# Mutating a minibinder against cyclic pyranopterin monophosphate synthase

The target is cyclic pyranopterin monophosphate synthase from Cupriavidus pinatubonensis, an enzyme of molybdenum cofactor biosynthesis.

Target sequence: MTQLTHFDTAGQAHMVDVGDKASTHRVAVATGTITMLPDTFALVRDGNAKKGDVLGIARVAAIMATKRTADLIPLCHPIGLTKVAVDFALDEAGSSITCTVRTETRGQTGVEMEALTGVQVALLTIYDMCKAVDRGMVMGNVKLLEKHGGKSGDWVSTPAG

Starting minibinder, 85 residues: MSDMEKTYYEMLEMLQRFIDLVRRRIRSNKRRLEANGPGGDPELAAELRDAIEQNQEGLAGSLRLKRALQANLDKQIVIDAAAAQ

Co-folded model of the target and the binder:
Amino acid sequence: MTQLTHFDTAGQAHMVDVGDKASTHRVAVATGTITMLPDTFALVRDGNAKKGDVLGIARVAAIMATKRTADLIPLCHPIGLTKVAVDFALDEAGSSITCTVRTETRGQTGVEMEALTGVQVALLTIYDMCKAVDRGMVMGNVKLLEKHGGKSGDWVSTPAG
Amino acid sequence: MSDMEKTYYEMLEMLQRFIDLVRRRIRSNKRRLEANGPGGDPELAAELRDAIEQNQEGLAGSLRLKRALQANLDKQIVIDAAAAQ
Repeated sequence: MTQLTHFDTAGQAHMVDVGDKASTHRVAVATGTITMLPDTFALVRDGNAKKGDVLGIARVAAIMATKRTADLIPLCHPIGLTKVAVDFALDEAGSSITCTVRTETRGQTGVEMEALTGVQVALLTIYDMCKAVDRGMVMGNVKLLEKHGGKSGDWVSTPAG
Repeated sequence: MSDMEKTYYEMLEMLQRFIDLVRRRIRSNKRRLEANGPGGDPELAAELRDAIEQNQEGLAGSLRLKRALQANLDKQIVIDAAAAQ
């Protein structure tokens, strides 16, 4: 991002217009983890086996959040996502749940922020639904795993980090 | 039908199951409160009233989410129809 977009001494700030960029297939994958007490984890696990009450609602919230990213992140353009996938991995030994969000579009800008926003809202939703029994849950390790397409090309995070 | 349209239908189905579950919990707790009656356990009555209130607040939130989700589906149907032109 250029430092301070296009100000002059009399002028206006402008978001950079993306209209000249090619419309291409763009993919992003992001992840994040919520860690909780073993008893809290068991409630989520057992509810998931019975139609996934907590994780089902978190999935809905995450997908809706990807569509509203431009409302939340001021310099993001509204993007027409063509696919959103949300997956949860349950780690009983660590009493943690890892959310992974994949976003796709055919468009002129990347979809990393949508994937990251979806992850954050999924974790917040799990927290909100479980907070009565566990206020100490920790949301963390939120990061981009992969990005594909666009002028800058592909990026995949290093496994060690 | 696009992947996003299919996704919205699946989300609506899941959300509707959750709404139905919350409504059943409200009905069940209301029946329990009635069965407890005027001579019943006042602590149980207070717990049931609190649970009903919390369930009603959750139901209202779920219904707001359903409306937002339906609006997104309606937009997606228009997008998909235009793409098929």

The site spans the target's loop from G47 to D53, a helical face bearing G56, I57, V60, I63 and M64, and a strand from T82 to V84. All structures and outcomes here come from computation, not experiment. Each trial mutates the best design so far and is compared with it.

## Trial 1

Q: What does D3->G do in the binder's first helix?

A: The design ranks far worse. D3 only grazes the target's T82 and K83, yet with glycine the binder cannot be placed reliably. Glycine's flexibility may loosen the start of the helix.

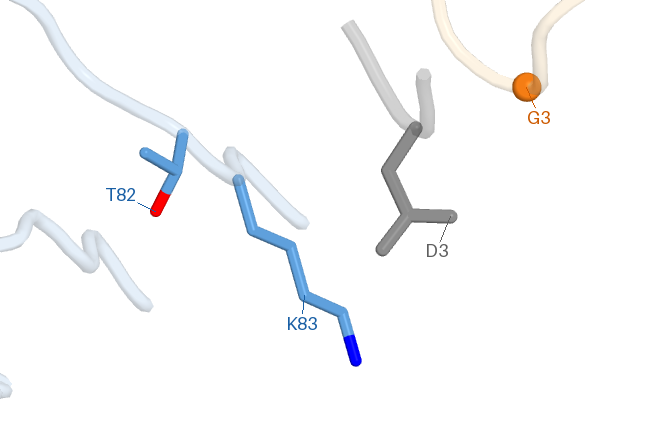
D3->G, with the old side chain gray, the new residue orange and the target's T82 and K83 blue. Throughout, dashed lines are the polar contacts of just the one model drawn; some don't hold up in repeat predictions, and the text doesn't count them.

## Trial 2

Q: How does L21->E, further along that helix, fare?

A: The modelled interface deteriorates sharply. L21 has no consistent target contact, but the glutamate variant lacks a dependable pose. The charge might disturb the binder's own packing or repel the target's nearby D53.

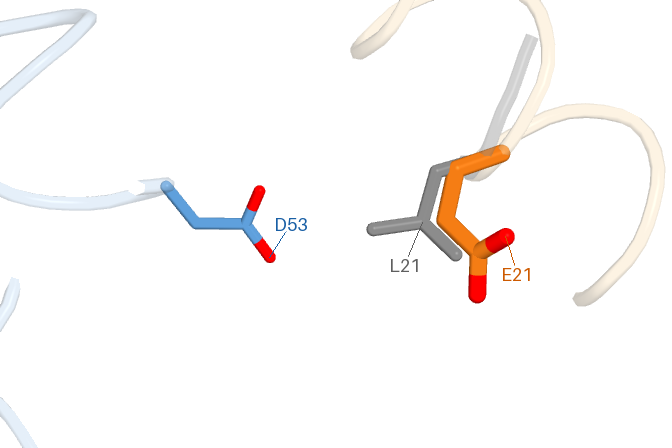
L21->E, overlaid on the earlier pose, with target residue D53.

## Trial 3

Q: What follows from L15->Q in the first helix?

A: This variant ranks far worse. L15 brushes the target's I57, and glutamine leaves the binder's placement uncertain. A polar amide probably suits these hydrophobic surroundings poorly.

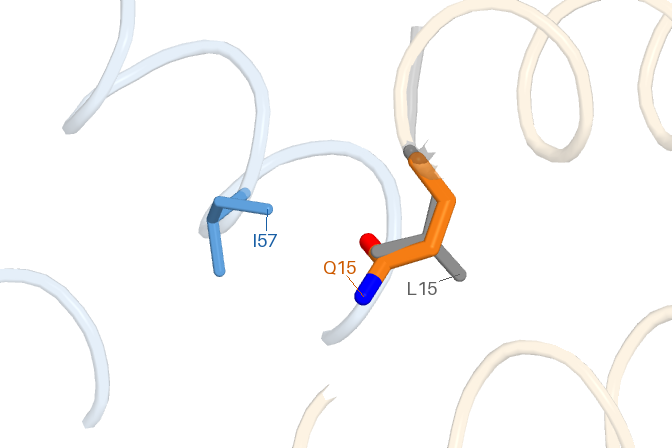
L15->Q, overlaid on the earlier pose, with target residue I57.

## Trial 4

Q: What happens with M14->T, one position earlier?

A: The modelled interface improves greatly, and the mutation is kept. Methionine lies against the target's G56, I57 and V60, while threonine retains G56 and V60. The shorter side chain may let the helices settle together where G56 leaves the target's surface flat.

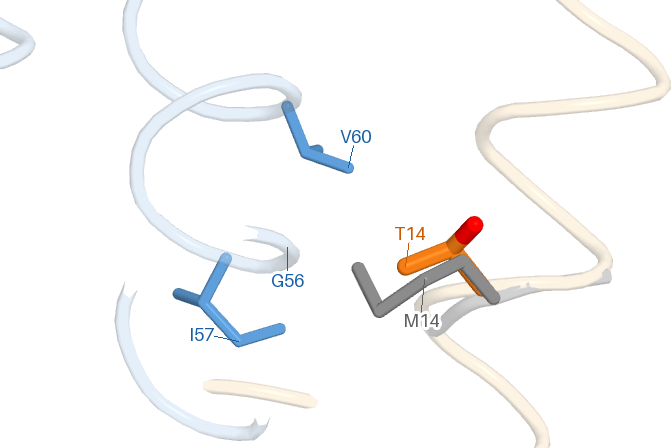
M14->T with the target's G56, I57 and V60.

## Trial 5

Q: What is the effect of M4->A, early in the first helix?

A: The design ranks far worse. M4 rests on the target's strand at T82, K83 and V84, and with alanine no trustworthy pose emerges. A methyl group is probably too short to anchor this end of the helix.

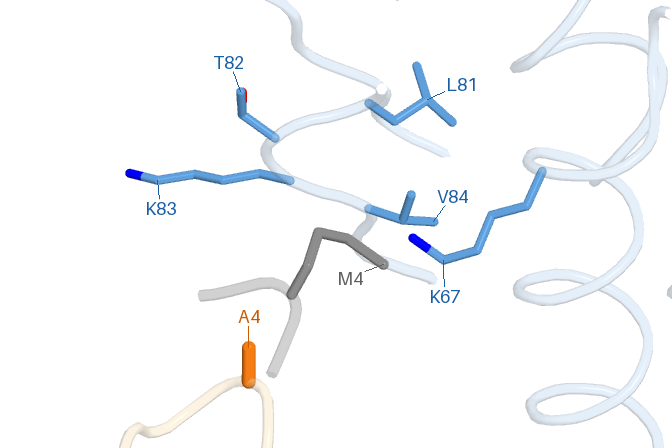
M4->A with the target's K67 and L81 to V84.

## Trial 6

Q: How does the first helix take F18->N?

A: The variant ranks better and becomes the best design so far. Phenylalanine contacts the target's I57 and M129. Asparagine keeps I57, meets the target's D53 and hydrogen bonds to its backbone, suggesting that a small amide suits the loop's edge.

Elsewhere, the binder's R25 gains hydrogen bonds to the target backbone at G47 and A49, and its A51 meets the target's K50, while its T14 loses contact with the target's V60.

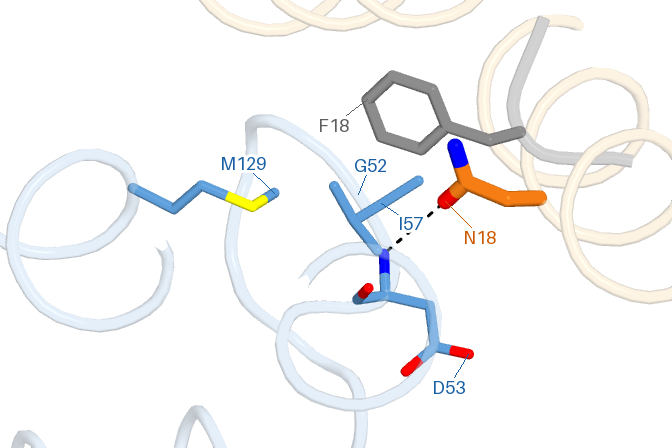
F18->N with the target's G52, D53, I57 and M129.

## Trial 7

Q: What does L69->V do in the binder's second helix?

A: The modelled interface improves, so V69 is carried forward with T14 and N18. Both side chains sit against the target's M64, and the binder's L15 now reaches the target's V60. The smaller valine may allow a closer fit along the helical face.

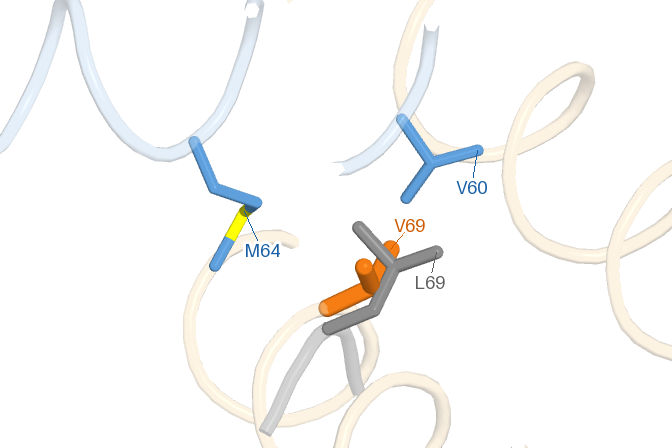
L69->V with the target's V60 and M64.

## Trial 8

Q: What comes of Q54->E in the second helix?

A: The ranking hardly moves, and Q54 stays. Either residue lies against the target's K50, but the binder's D50 loses its salt bridge to that lysine. The new carboxylate may simply compete for the same positive charge.

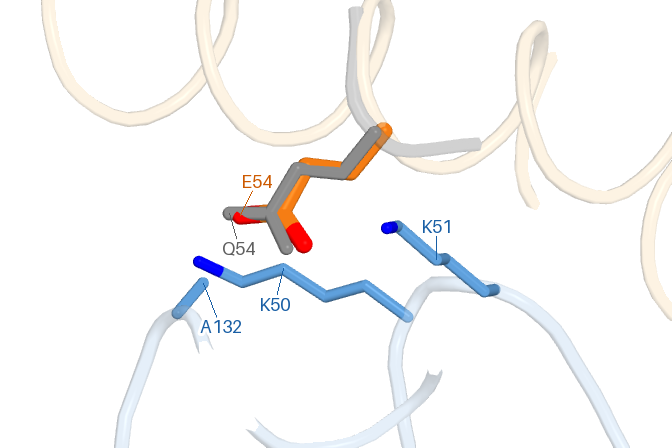
Q54->E with the target's K50, K51 and A132.

## Trial 9

Q: How does L65->V, also in the second helix, compare?

A: It ranks worse. Leucine presses against the target's V60, which valine only skims. The shortening that helps at position 69 seems to cost necessary reach here.

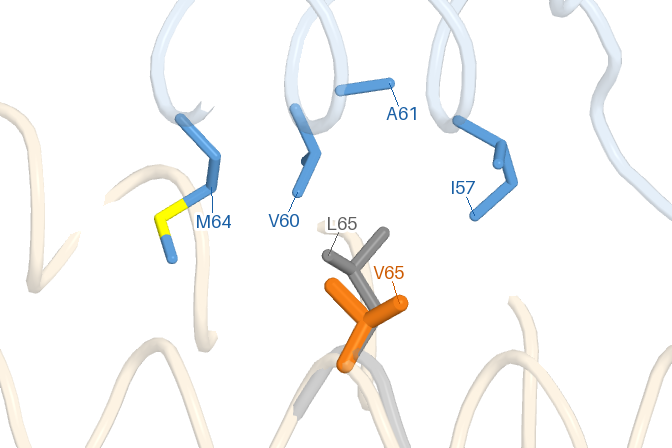
L65->V with the target's I57, V60, A61 and M64.

## Trial 10

Q: What about E5->Q in the first helix?

A: The modelled interface is essentially unchanged, so E5 remains. Neither residue keeps a contact with the target, which probably explains why removing the charge matters little.

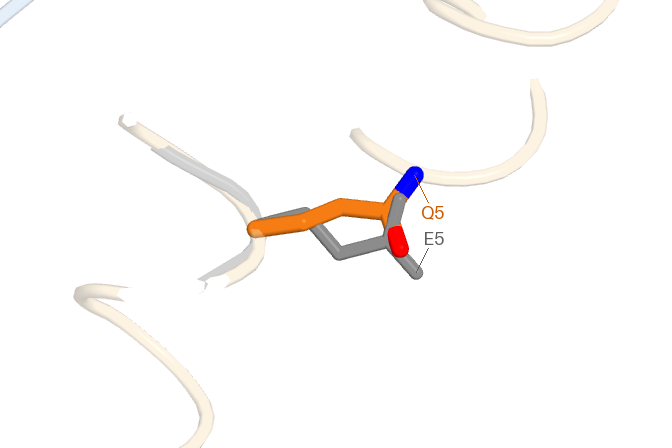
E5->Q, with no target residue near enough to draw.

## Trial 11

Q: What does D3->E do?

A: The design ranks about the same, and D3 stays. Aspartate lightly touches the target's T82 and K83, and glutamate brushes only T82. Alongside the glycine result, this suggests that helix stability or negative charge matters more here than exact contacts.

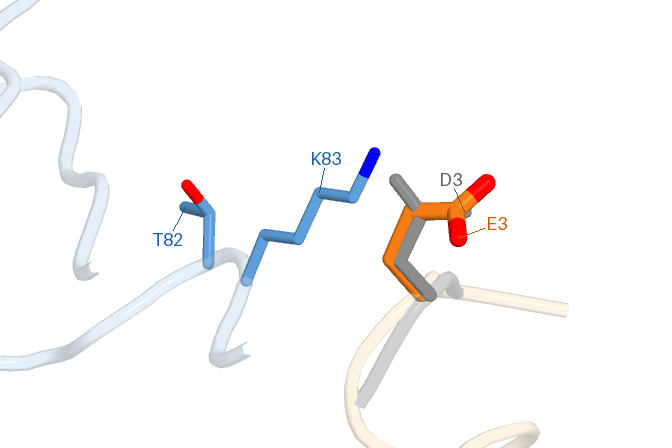
D3->E with the target's T82 and K83.

## Trial 12

Q: How does M11->V in the first helix fare?

A: The modelled interface deteriorates greatly. Methionine spans the target's V60, I63 and M64, whereas valine reaches only V60. A long, flexible side chain appears to cover this hydrophobic patch in a way that a short, branched one cannot.

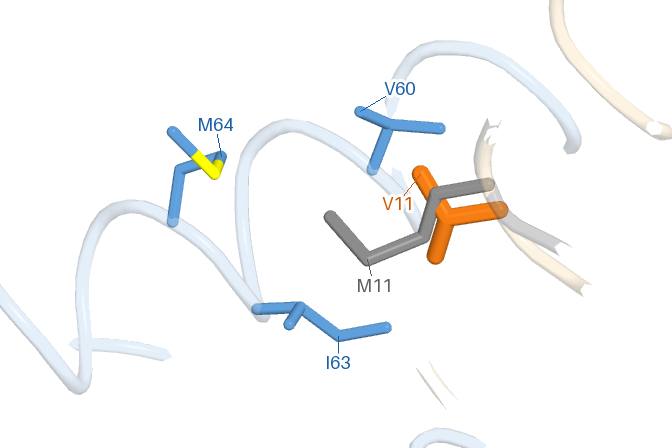
M11->V with the target's V60, I63 and M64.

## Trial 13

Q: What happens with L15->V?

A: The ranking holds roughly level, and L15 is retained. Valine preserves the contact with the target's V60, while the binder's N18 and L65 pick up the target's G52 and I57, respectively. A smaller hydrophobic residue seems sufficient, though the added contacts bring no clear gain.

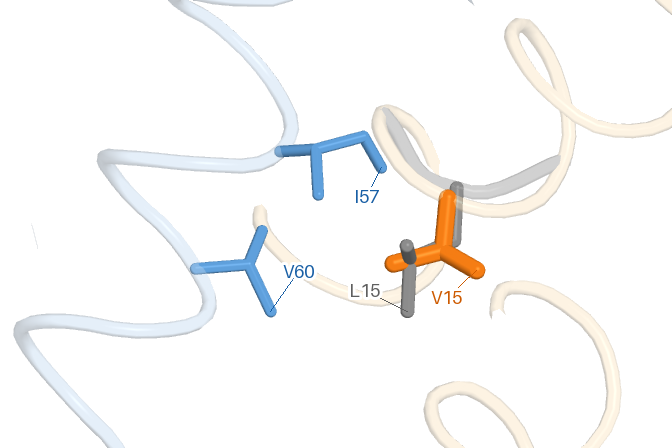
L15->V with the target's I57 and V60.

## Trial 14

Q: What is the effect of M1->E at the binder's N-terminus?

A: The variant ranks about the same and is not adopted. This loop position has no lasting target contact with either side chain, so its chemistry probably counts for little.

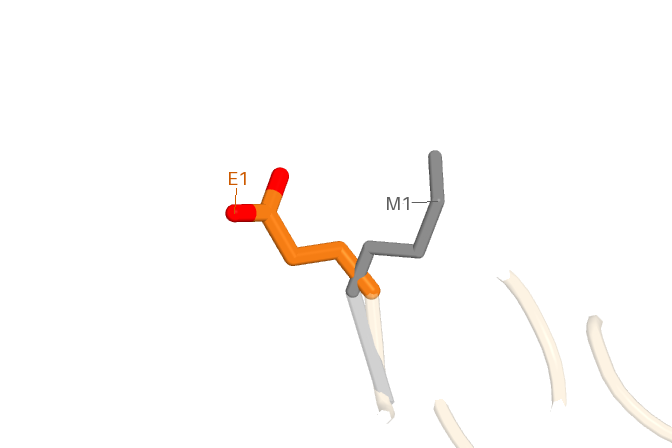
M1->E, with no target residue close enough to show.

## Trial 15

Q: What follows from L15->E?

A: It ranks far worse. Leucine rests on the target's V60, and the glutamate variant has no reliable placement. With valine tolerated and glutamine also ranking far worse, the likely problem is burying a polar group in a hydrophobic spot.

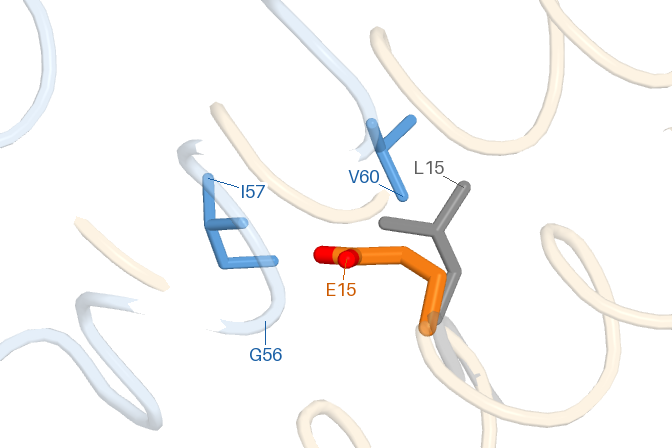
L15->E, overlaid on the earlier pose, with the target's G56, I57 and V60.

## Trial 16

Q: How does the second helix take L65->R?

A: The modelled interface deteriorates severely. Leucine lies against the target's V60, but with arginine the complex is no longer predicted with confidence. Arginine has the length that valine lacks, yet its charged tip presumably fits this nonpolar surface badly.

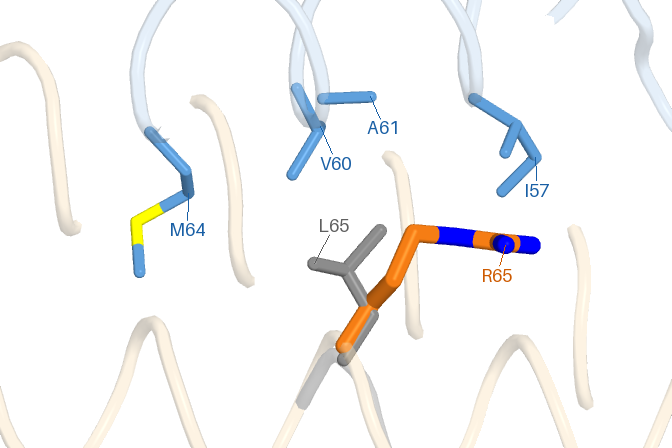
L65->R, overlaid on the earlier pose, with the target's I57, V60, A61 and M64.

## Trial 17

Q: What comes of A68->V in the second helix?

A: The design ranks worse, so A68 stays. Both residues only graze the target's M64, and the contacts do not explain the difference. Valine's weaker preference for helices may contribute.

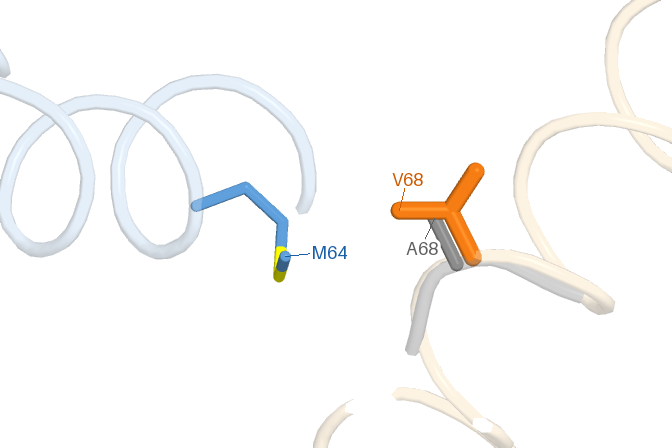
A68->V with the target's M64.

## What this target wants from a binder

The best design overall carries M14->T, F18->N and L69->V. It ranks far better than the start, and its interface is predicted with confidence.

Final sequence: MSDMEKTYYEMLETLQRNIDLVRRRIRSNKRRLEANGPGGDPELAAELRDAIEQNQEGLAGSLRLKRAVQANLDKQIVIDAAAAQ

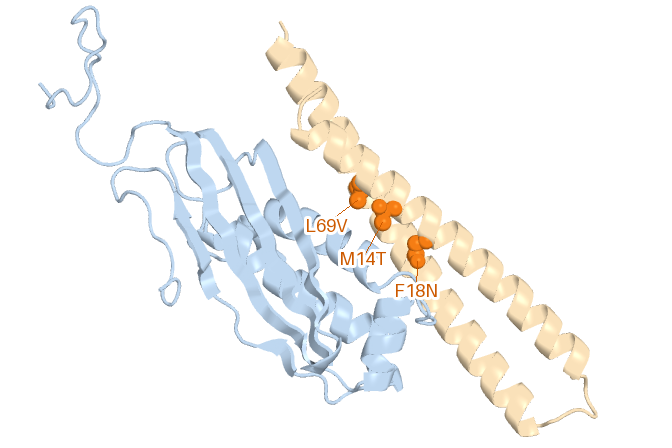
The final complex, with the target pale blue, the binder pale orange and the side chains that differ from the start as orange spheres.

The predictions favor hydrophobic cover for the target's V60, I63 and M64: a long methionine at binder position 11, leucine at 65, leucine or valine at 15, and valine over leucine at 69. The binder's T7 and N72 also touch this face. Methionine is preferred to alanine at binder position 4, against the target's strand, and a compact threonine suits position 14, opposite the target's G56.

At the target's loop, the favored design is mostly polar. The binder's N18, R25 and N55 hydrogen bond to the loop's backbone, and its D50 and E57 form salt bridges with the target's K50 and K51, respectively. Of these binder positions, only 18 is tested by mutation.

The predictions disfavor shortening binder residues 4, 11 or 65, and putting polar or charged groups at 15, 21 or 65. They also count against glycine at 3 and valine at 68, even though those positions make little contact with the target.